The starting design is a 121-residue nanobody that lies against a DUF427 domain-containing protein from Alphaproteobacteria, running part of its CDR3 loop alongside one of the target's strands.

Target sequence: MARATLNGVVLADSEAVEIVEGCLYFPGDRVAVERLEPCRIRTICPWRGVATYYDVRVDDHVEPAAAWSYEEPKRRARRLEGHVAFWKAIDVEP

Starting nanobody: QVQLVESGGGLVQPGGSLRLSCAASGRGFSDYQINWVRQPPGKGLEWVSGISGSGRTKTYADSVEGRFTIIRDNDKKMVYLQMTSLKTEDTAVYYCAKGEYTSFGLLLSYEGQGTQVTVSS

Here is the predicted structure of the unmutated complex.
Amino acid sequence: MARATLNGVVLADSEAVEIVEGCLYFPGDRVAVERLEPCRIRTICPWRGVATYYDVRVDDHVEPAAAWSYEEPKRRARRLEGHVAFWKAIDVEP
Amino acid sequence: QVQLVESGGGLVQPGGSLRLSCAASGRGFSDYQINWVRQPPGKGLEWVSGISGSGRTKTYADSVEGRFTIIRDNDKKMVYLQMTSLKTEDTAVYYCAKGEYTSFGLLLSYEGQGTQVTVSS
């Protein structure tokens, strides 16, 4: 069971994740999407496509741009569609 | 710190032309790579074009290459997107964004309200 937490709060858990370049990507239906707010940061990758970034909120704490997803990934990265990955202060356990 | 504000959008017929403007304020404009991105209705943001700080390197998405031209004027602190041969699929809110290359790819940040381009008969 892979898990992502911030300040003891579970942001995502799943028995199945995609792993790309050392990052765990959680299925979107396993993510607490109510704690994610889209922000105005993107990354453009030639083979994955455009990543949307999210601020992650737990109570009064906000981790800016601490999650990302590929809503319309390029063909080679289709398996990541609708999956969410976390970084920065988010604890991610495989 | 540079701030970017978009303008010049409007309603245009297919095959028409439009020029978008991106006005910068603050210091160091010529040091930044500037990009145009767009968000079509109901879809995610897509990258359109980029221009290096000096203006010597210009890049385009396949879908707009040959139709769109990115231009910058560092003296006036402006970036333009000259759009021609517009198609209905070019309908979107257009943003200009600061860009930085990272190990994850091109990192873009944008703060303006964007400018609406609508291509419809």

Residues are numbered sequentially along each chain, without an antibody scheme. The binder's Leu106, Leu108 and Tyr110 form backbone-to-backbone hydrogen bonds with the target's Ile44, Arg42 and Arg40, respectively. Around this pairing, the binder's Trp47 rests on target Ile44, and its Phe104 on target Trp68. Every structure and effect here is computed, and none is confirmed by experiment.

The starting design is the first baseline, to be replaced whenever a candidate outranks it. Its Tyr110 leans on target Arg40 and hydrogen-bonds to Arg42. Does Y110F make a better, worse or equivalent binder? Worse, by prediction. The candidate has no reliable pose, so its contacts are unknown, but removing the hydroxyl may cost the Arg42 bond while offering nothing in return.

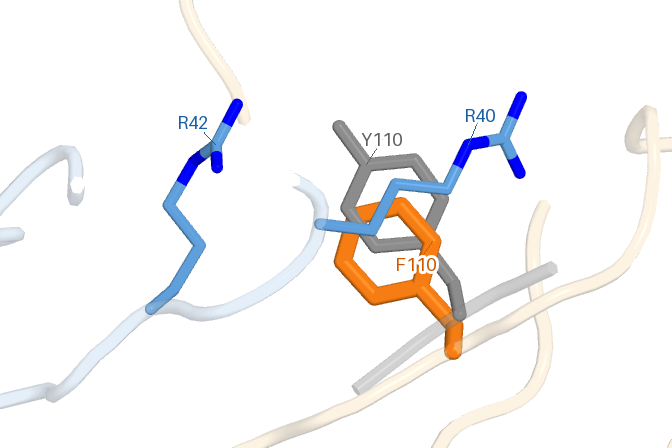
Y110F beside target Arg40 and Arg42, with the old side chain gray, the new one orange and target residues blue. Here and below, any dashes link polar atoms that lie close in one sampled model; the text follows the consensus of the predictions, so the two can differ.

L107Q+Y110E changes the same tyrosine along with binder Leu107, which sits against target Ile41 and Thr43. What is the net effect on binding? A predicted loss, with no dependable placement. Both substitutions trade hydrophobic surface for polar groups, and either could be responsible.

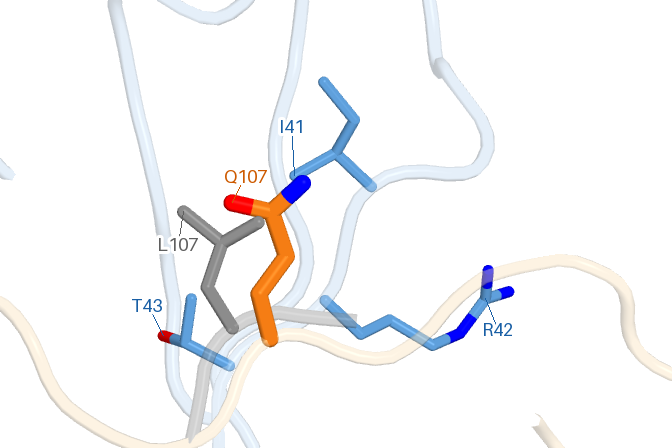
L107Q near target Ile41, Arg42 and Thr43.

Y110D puts a short acid where the tyrosine meets the two target arginines. Is binding increased, decreased or unchanged? The model says decreased, and leaves the pose uncertain. An opposite charge apparently cannot stand in for the ring's packing.

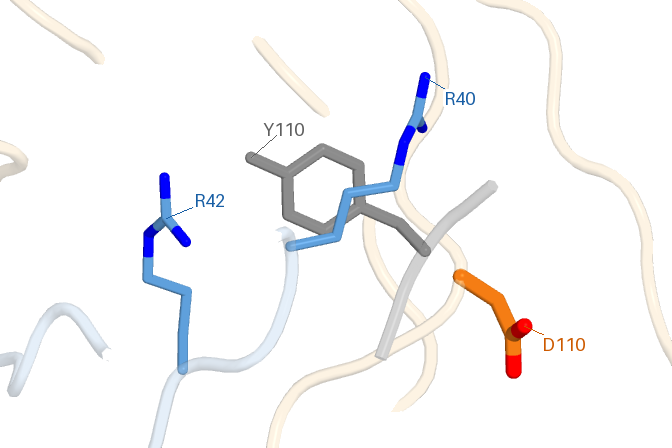
Y110D with target Arg40 and Arg42.

Binder Leu106 holds target Ile44 through both backbone and side chain. Is L106Q a gain, a loss or a wash? A computed loss, without a settled pose. Glutamine could make the same backbone bond, which suggests that the hydrophobic contact matters too.

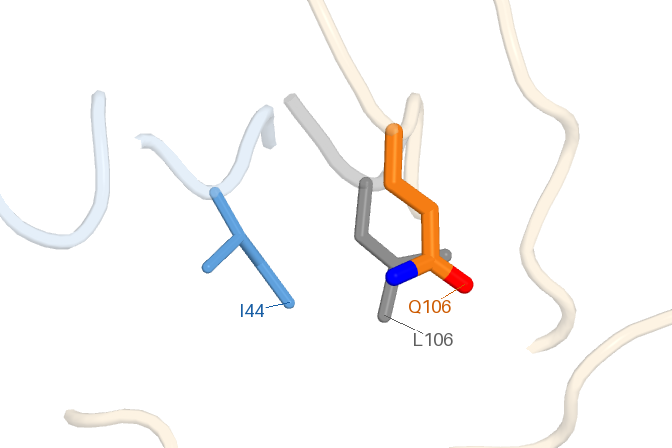
L106Q next to target Ile44.

Y110H offers target Arg40 and Arg42 a different ring in place of tyrosine. Is this binder better, worse or equivalent? It is predicted to be worse, and its position is unresolved. Histidine is smaller and more polar, and may cover less of Arg40.

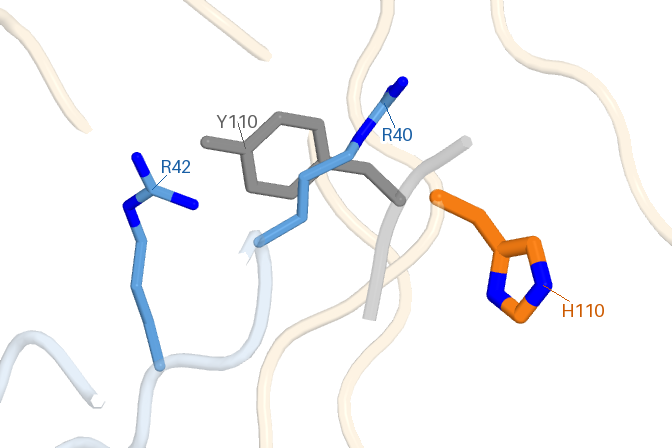
Y110H alongside target Arg40 and Arg42.

Binder Leu108 pairs with the backbone of target Arg42 and touches Ile44. What does L108Y do to binding overall? The model gives a net loss and no trustworthy complex. A bulky ring may be hard to accommodate between the closely paired chains.

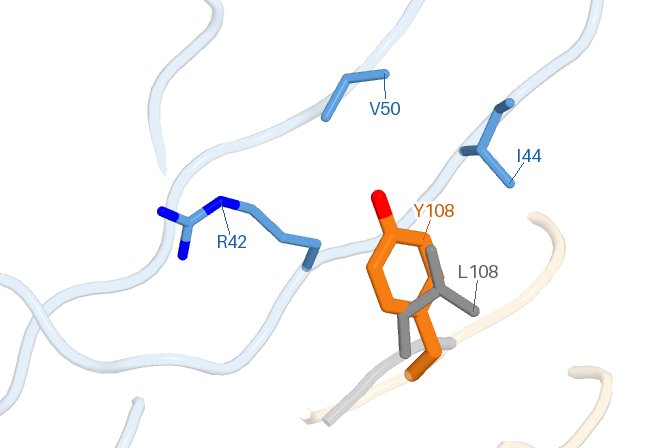
L108Y among target Arg42, Ile44 and Val50.

S109T+Y110N alters binder Ser109, which only grazes target Arg40 and Ile41, and the tyrosine lying on Arg40. Does binding rise, fall or hold? Predicted binding falls, and no clear pose emerges. Losing the ring is a plausible cause, though the threonine's share cannot be separated.

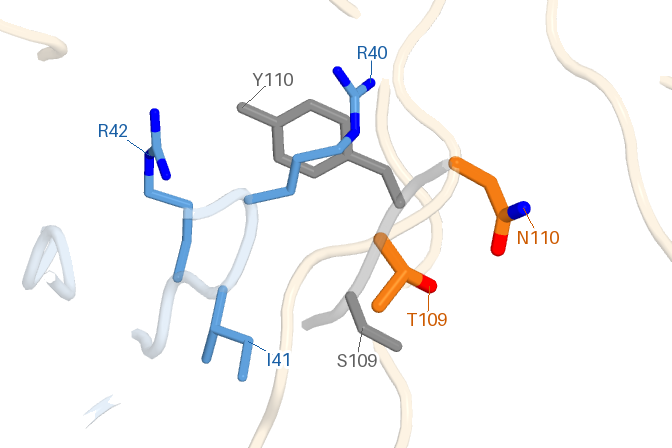
S109T+Y110N near target Arg40, Ile41 and Arg42.

Y110R exchanges the tyrosine contacting target Arg40 and Arg42 for a long, basic side chain. Gain, loss or wash? A modelled loss, again without a reliable placement. A positive charge may be unwelcome beside two arginines.

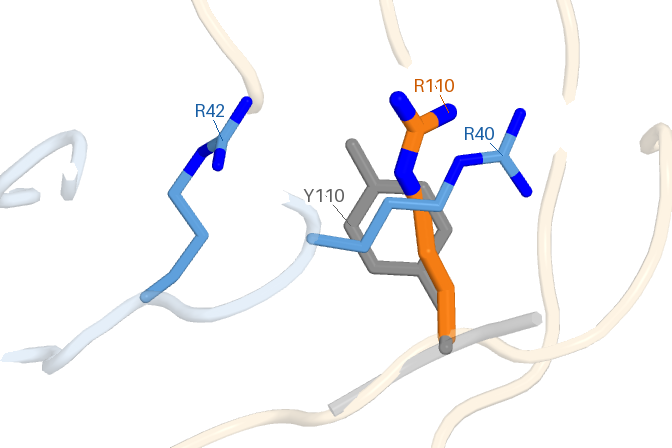
Y110R laid onto the earlier design's pose, with target Arg40 and Arg42.

L106D places aspartate where the binder's leucine meets target Ile44. Is the result better, worse or equivalent? A worse binder is expected, and its contacts cannot be read with confidence. As with glutamine, a polar group probably makes a poor partner for isoleucine.

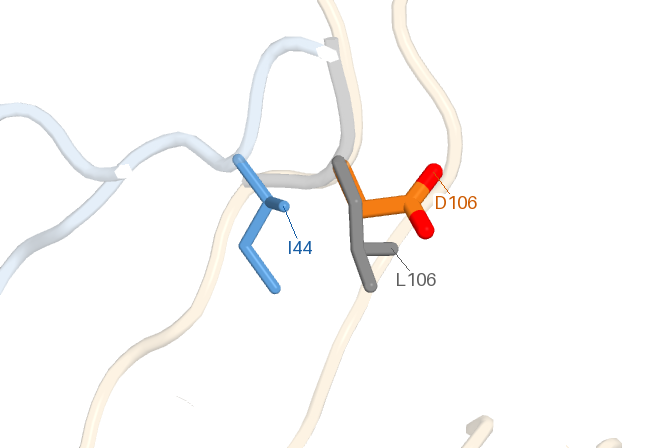
L106D beside target Ile44.

F104L replaces the binder ring that rests on target Trp68. What is the net effect? A predicted gain in binding. Leu104 keeps the Trp68 contact and also lies by target Thr43, so an aromatic ring seems unnecessary here, although the contacts do not clearly explain the gain. This candidate becomes the baseline.

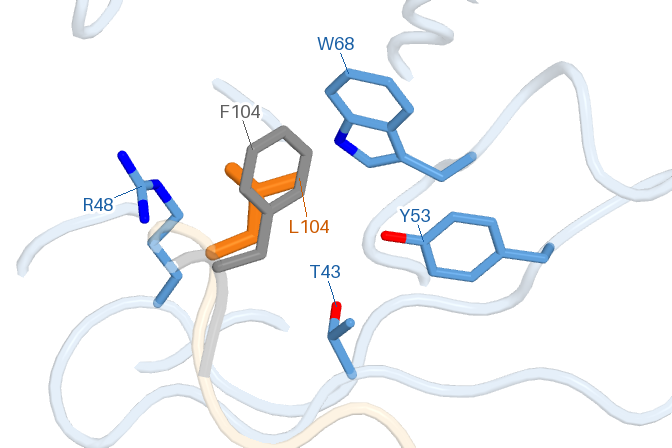
F104L among target Thr43, Arg48, Tyr53 and Trp68.

Binder Gly105 makes only glancing contact with target Ile44. With G105L, is binding increased, decreased or unchanged? Greatly decreased in the prediction, which finds no convincing pose. Glycine may permit a backbone shape or a close approach that leucine hinders.

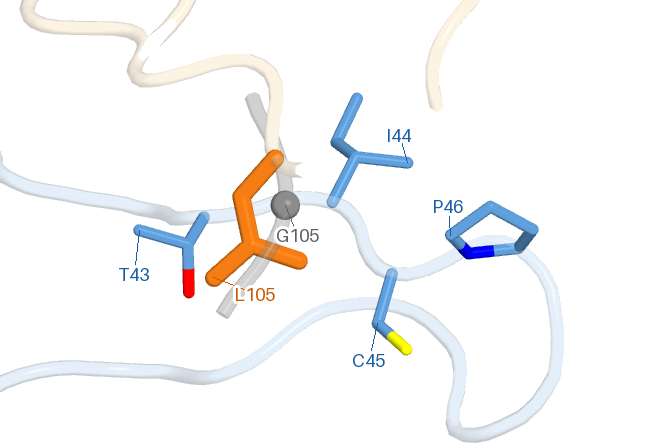
G105L near target Thr43, Ile44, Cys45 and Pro46.

L108V shortens the binder residue that bonds to target Arg42 and touches Ile44. Gain, loss or wash? A large predicted gain. Val108 keeps the backbone bond and now nestles against both Arg42 and Ile44. Branched at its beta carbon, valine favors strand geometry, and its compactness may suit a site where tyrosine fares poorly. L108V joins F104L in the baseline.

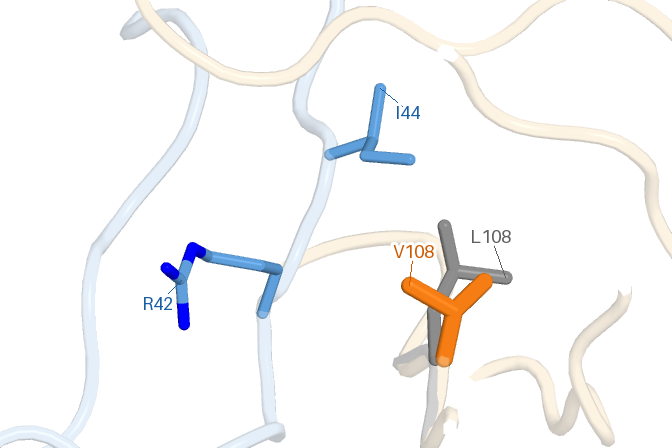
L108V with target Arg42 and Ile44.

In this baseline, Leu104 contacts target Thr43 and Trp68, while Tyr110 still engages Arg40 and Arg42. Does L104Q+Y110W give a better, worse or equivalent binder? Better, according to the model. Gln104 retains the leucine's packing and adds hydrogen bonds to target Arg48, including a backbone one. Trp110 gives up the hydrogen bond to Arg42, but keeps the backbone pairing and spreads across target Arg40, Ile41 and Arg42. Its broad ring may repay the missing hydroxyl as phenylalanine cannot. Neither substitution is tested alone, so the credit stays with the pair, and both enter the baseline.

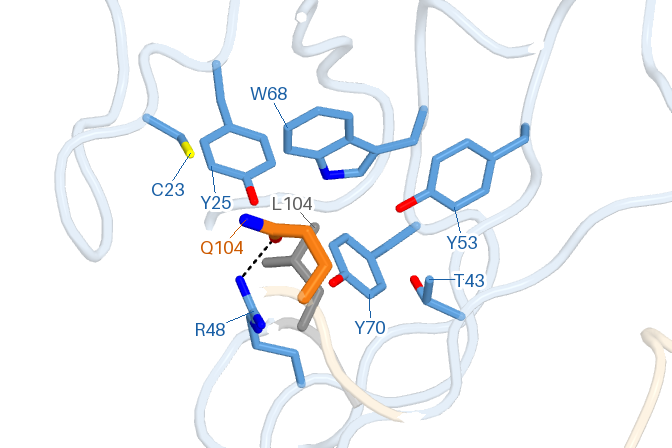
L104Q surrounded by target residues including Thr43, Arg48 and Trp68.

G105L+L107V changes the binder glycine skirting target Ile44 and the leucine covering Ile41 and Thr43. What happens to binding on balance? A large computed loss. Leu105 reaches target Cys45 and binder Gly44 gains a backbone hydrogen bond to target Glu72, but Val107 loses Ile41, and Gln104 loses its hold on Thr43 and Arg48. New contacts apparently do not make up for a disturbed loop. G105L already ranks poorly alone, so the valine's own effect is unclear.

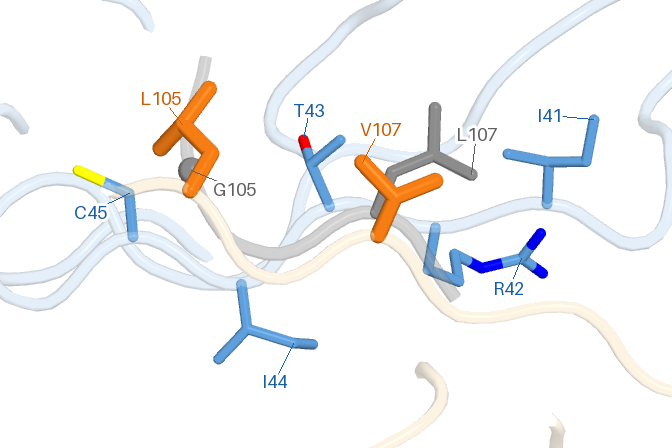
G105L+L107V along the target stretch from Ile41 to Cys45.

L106H brings a polar ring to the position where leucine presses on target Ile44. Does binding rise, fall or hold? It is predicted to fall sharply. His106 preserves the backbone bond but not the packing, and binder Gln104 loses its Thr43 contact and a hydrogen bond to Arg48. Leucine here may help seat the neighboring residues.

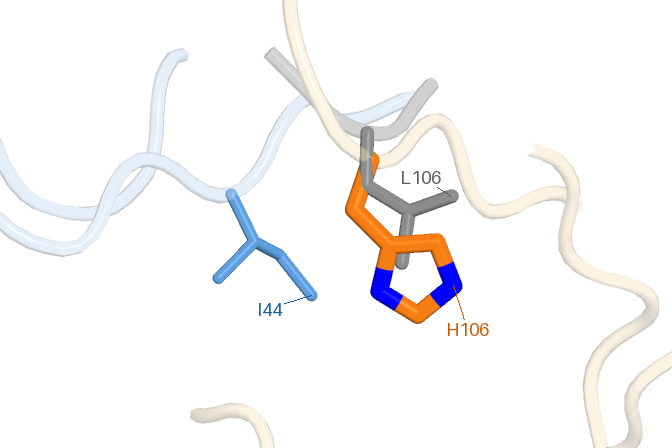
L106H next to target Ile44.

Q104D+L106R puts charges in place of the binder glutamine contacting target Thr43, Arg48 and Trp68 and the leucine on Ile44. Gain, loss or wash? A heavy modelled loss. Asp104 forfeits those contacts and sits near the like-charged target Glu21, Arg106 keeps only its backbone bond, and Trp110 slips off target Ile41. Repulsion and lost packing could both contribute.

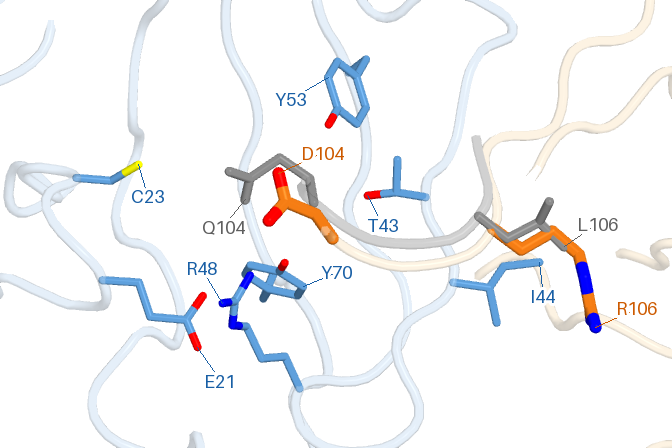
Q104D+L106R with target residues including Glu21, Thr43, Ile44 and Arg48.

Binder Ser103 just brushes target Arg48. Is S103D better, worse or equivalent? About equivalent in predicted binding, so the baseline keeps serine. Aspartate hardly reaches Arg48 either, and is probably too peripheral to form a useful salt bridge.

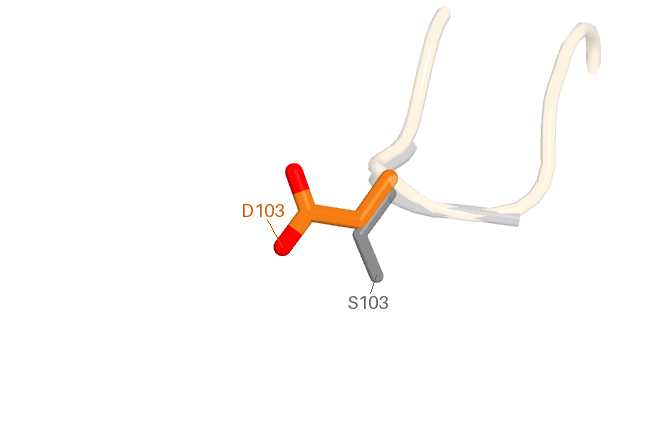
S103D, with no target residue close enough to be drawn.

L107F enlarges the binder side chain lying over target Ile41 and Thr43. What is the net effect? A large loss in predicted binding. Phe107 touches the same residues, yet binder Gln104 loses its packing on Thr43 and its bonds to Arg48. The extra bulk may displace that part of the loop.

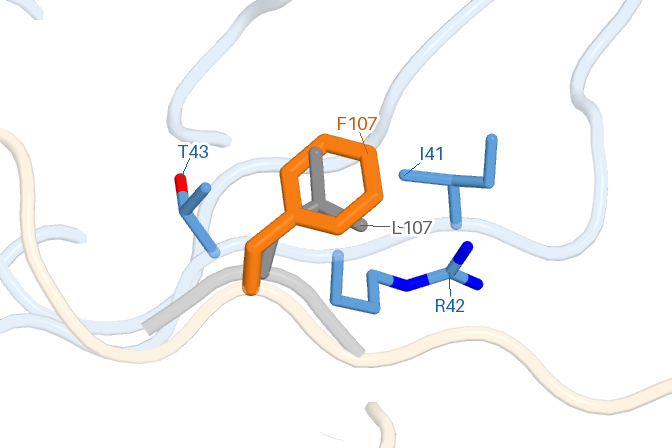
L107F against target Ile41, Arg42 and Thr43.

The best design overall carries F104Q+L108V+Y110W relative to the start. It ranks far above the starting nanobody in predicted binding, and its interface is modelled with confidence.

Final nanobody: QVQLVESGGGLVQPGGSLRLSCAASGRGFSDYQINWVRQPPGKGLEWVSGISGSGRTKTYADSVEGRFTIIRDNDKKMVYLQMTSLKTEDTAVYYCAKGEYTSQGLLVSWEGQGTQVTVSS

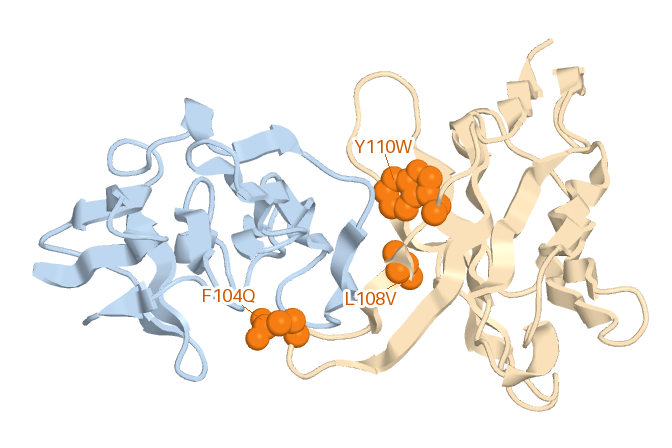
The whole final complex, with the target pale blue, the binder pale orange and the side chains that differ from the start as orange spheres.

For this target, the predictions favor a binder that pairs its backbone at positions 106, 108 and 110 with the target's Ile44, Arg42 and Arg40. Binder Trp47 adds packing on Ile44, while Glu111 and Gly112 add backbone hydrogen bonds to Arg40. The preferred side chains are leucine at 106 to cover Ile44, leucine at 107 to span Ile41 and Thr43, and a compact valine at 108. Position 110 suits a large aromatic residue, tyrosine or tryptophan, lying along the arginines. Position 104 suits a medium-sized side chain against Trp68, with glutamine also reaching Arg48, though glutamine and tryptophan are supported only as a pair.

The predictions disfavor polar or charged residues at 106, smaller or charged ones at 110, aromatic bulk at 107 or 108, and leucine in place of Gly105. An acid at 104, near target Glu21, is also suspect, while one at 103 brings no expected benefit.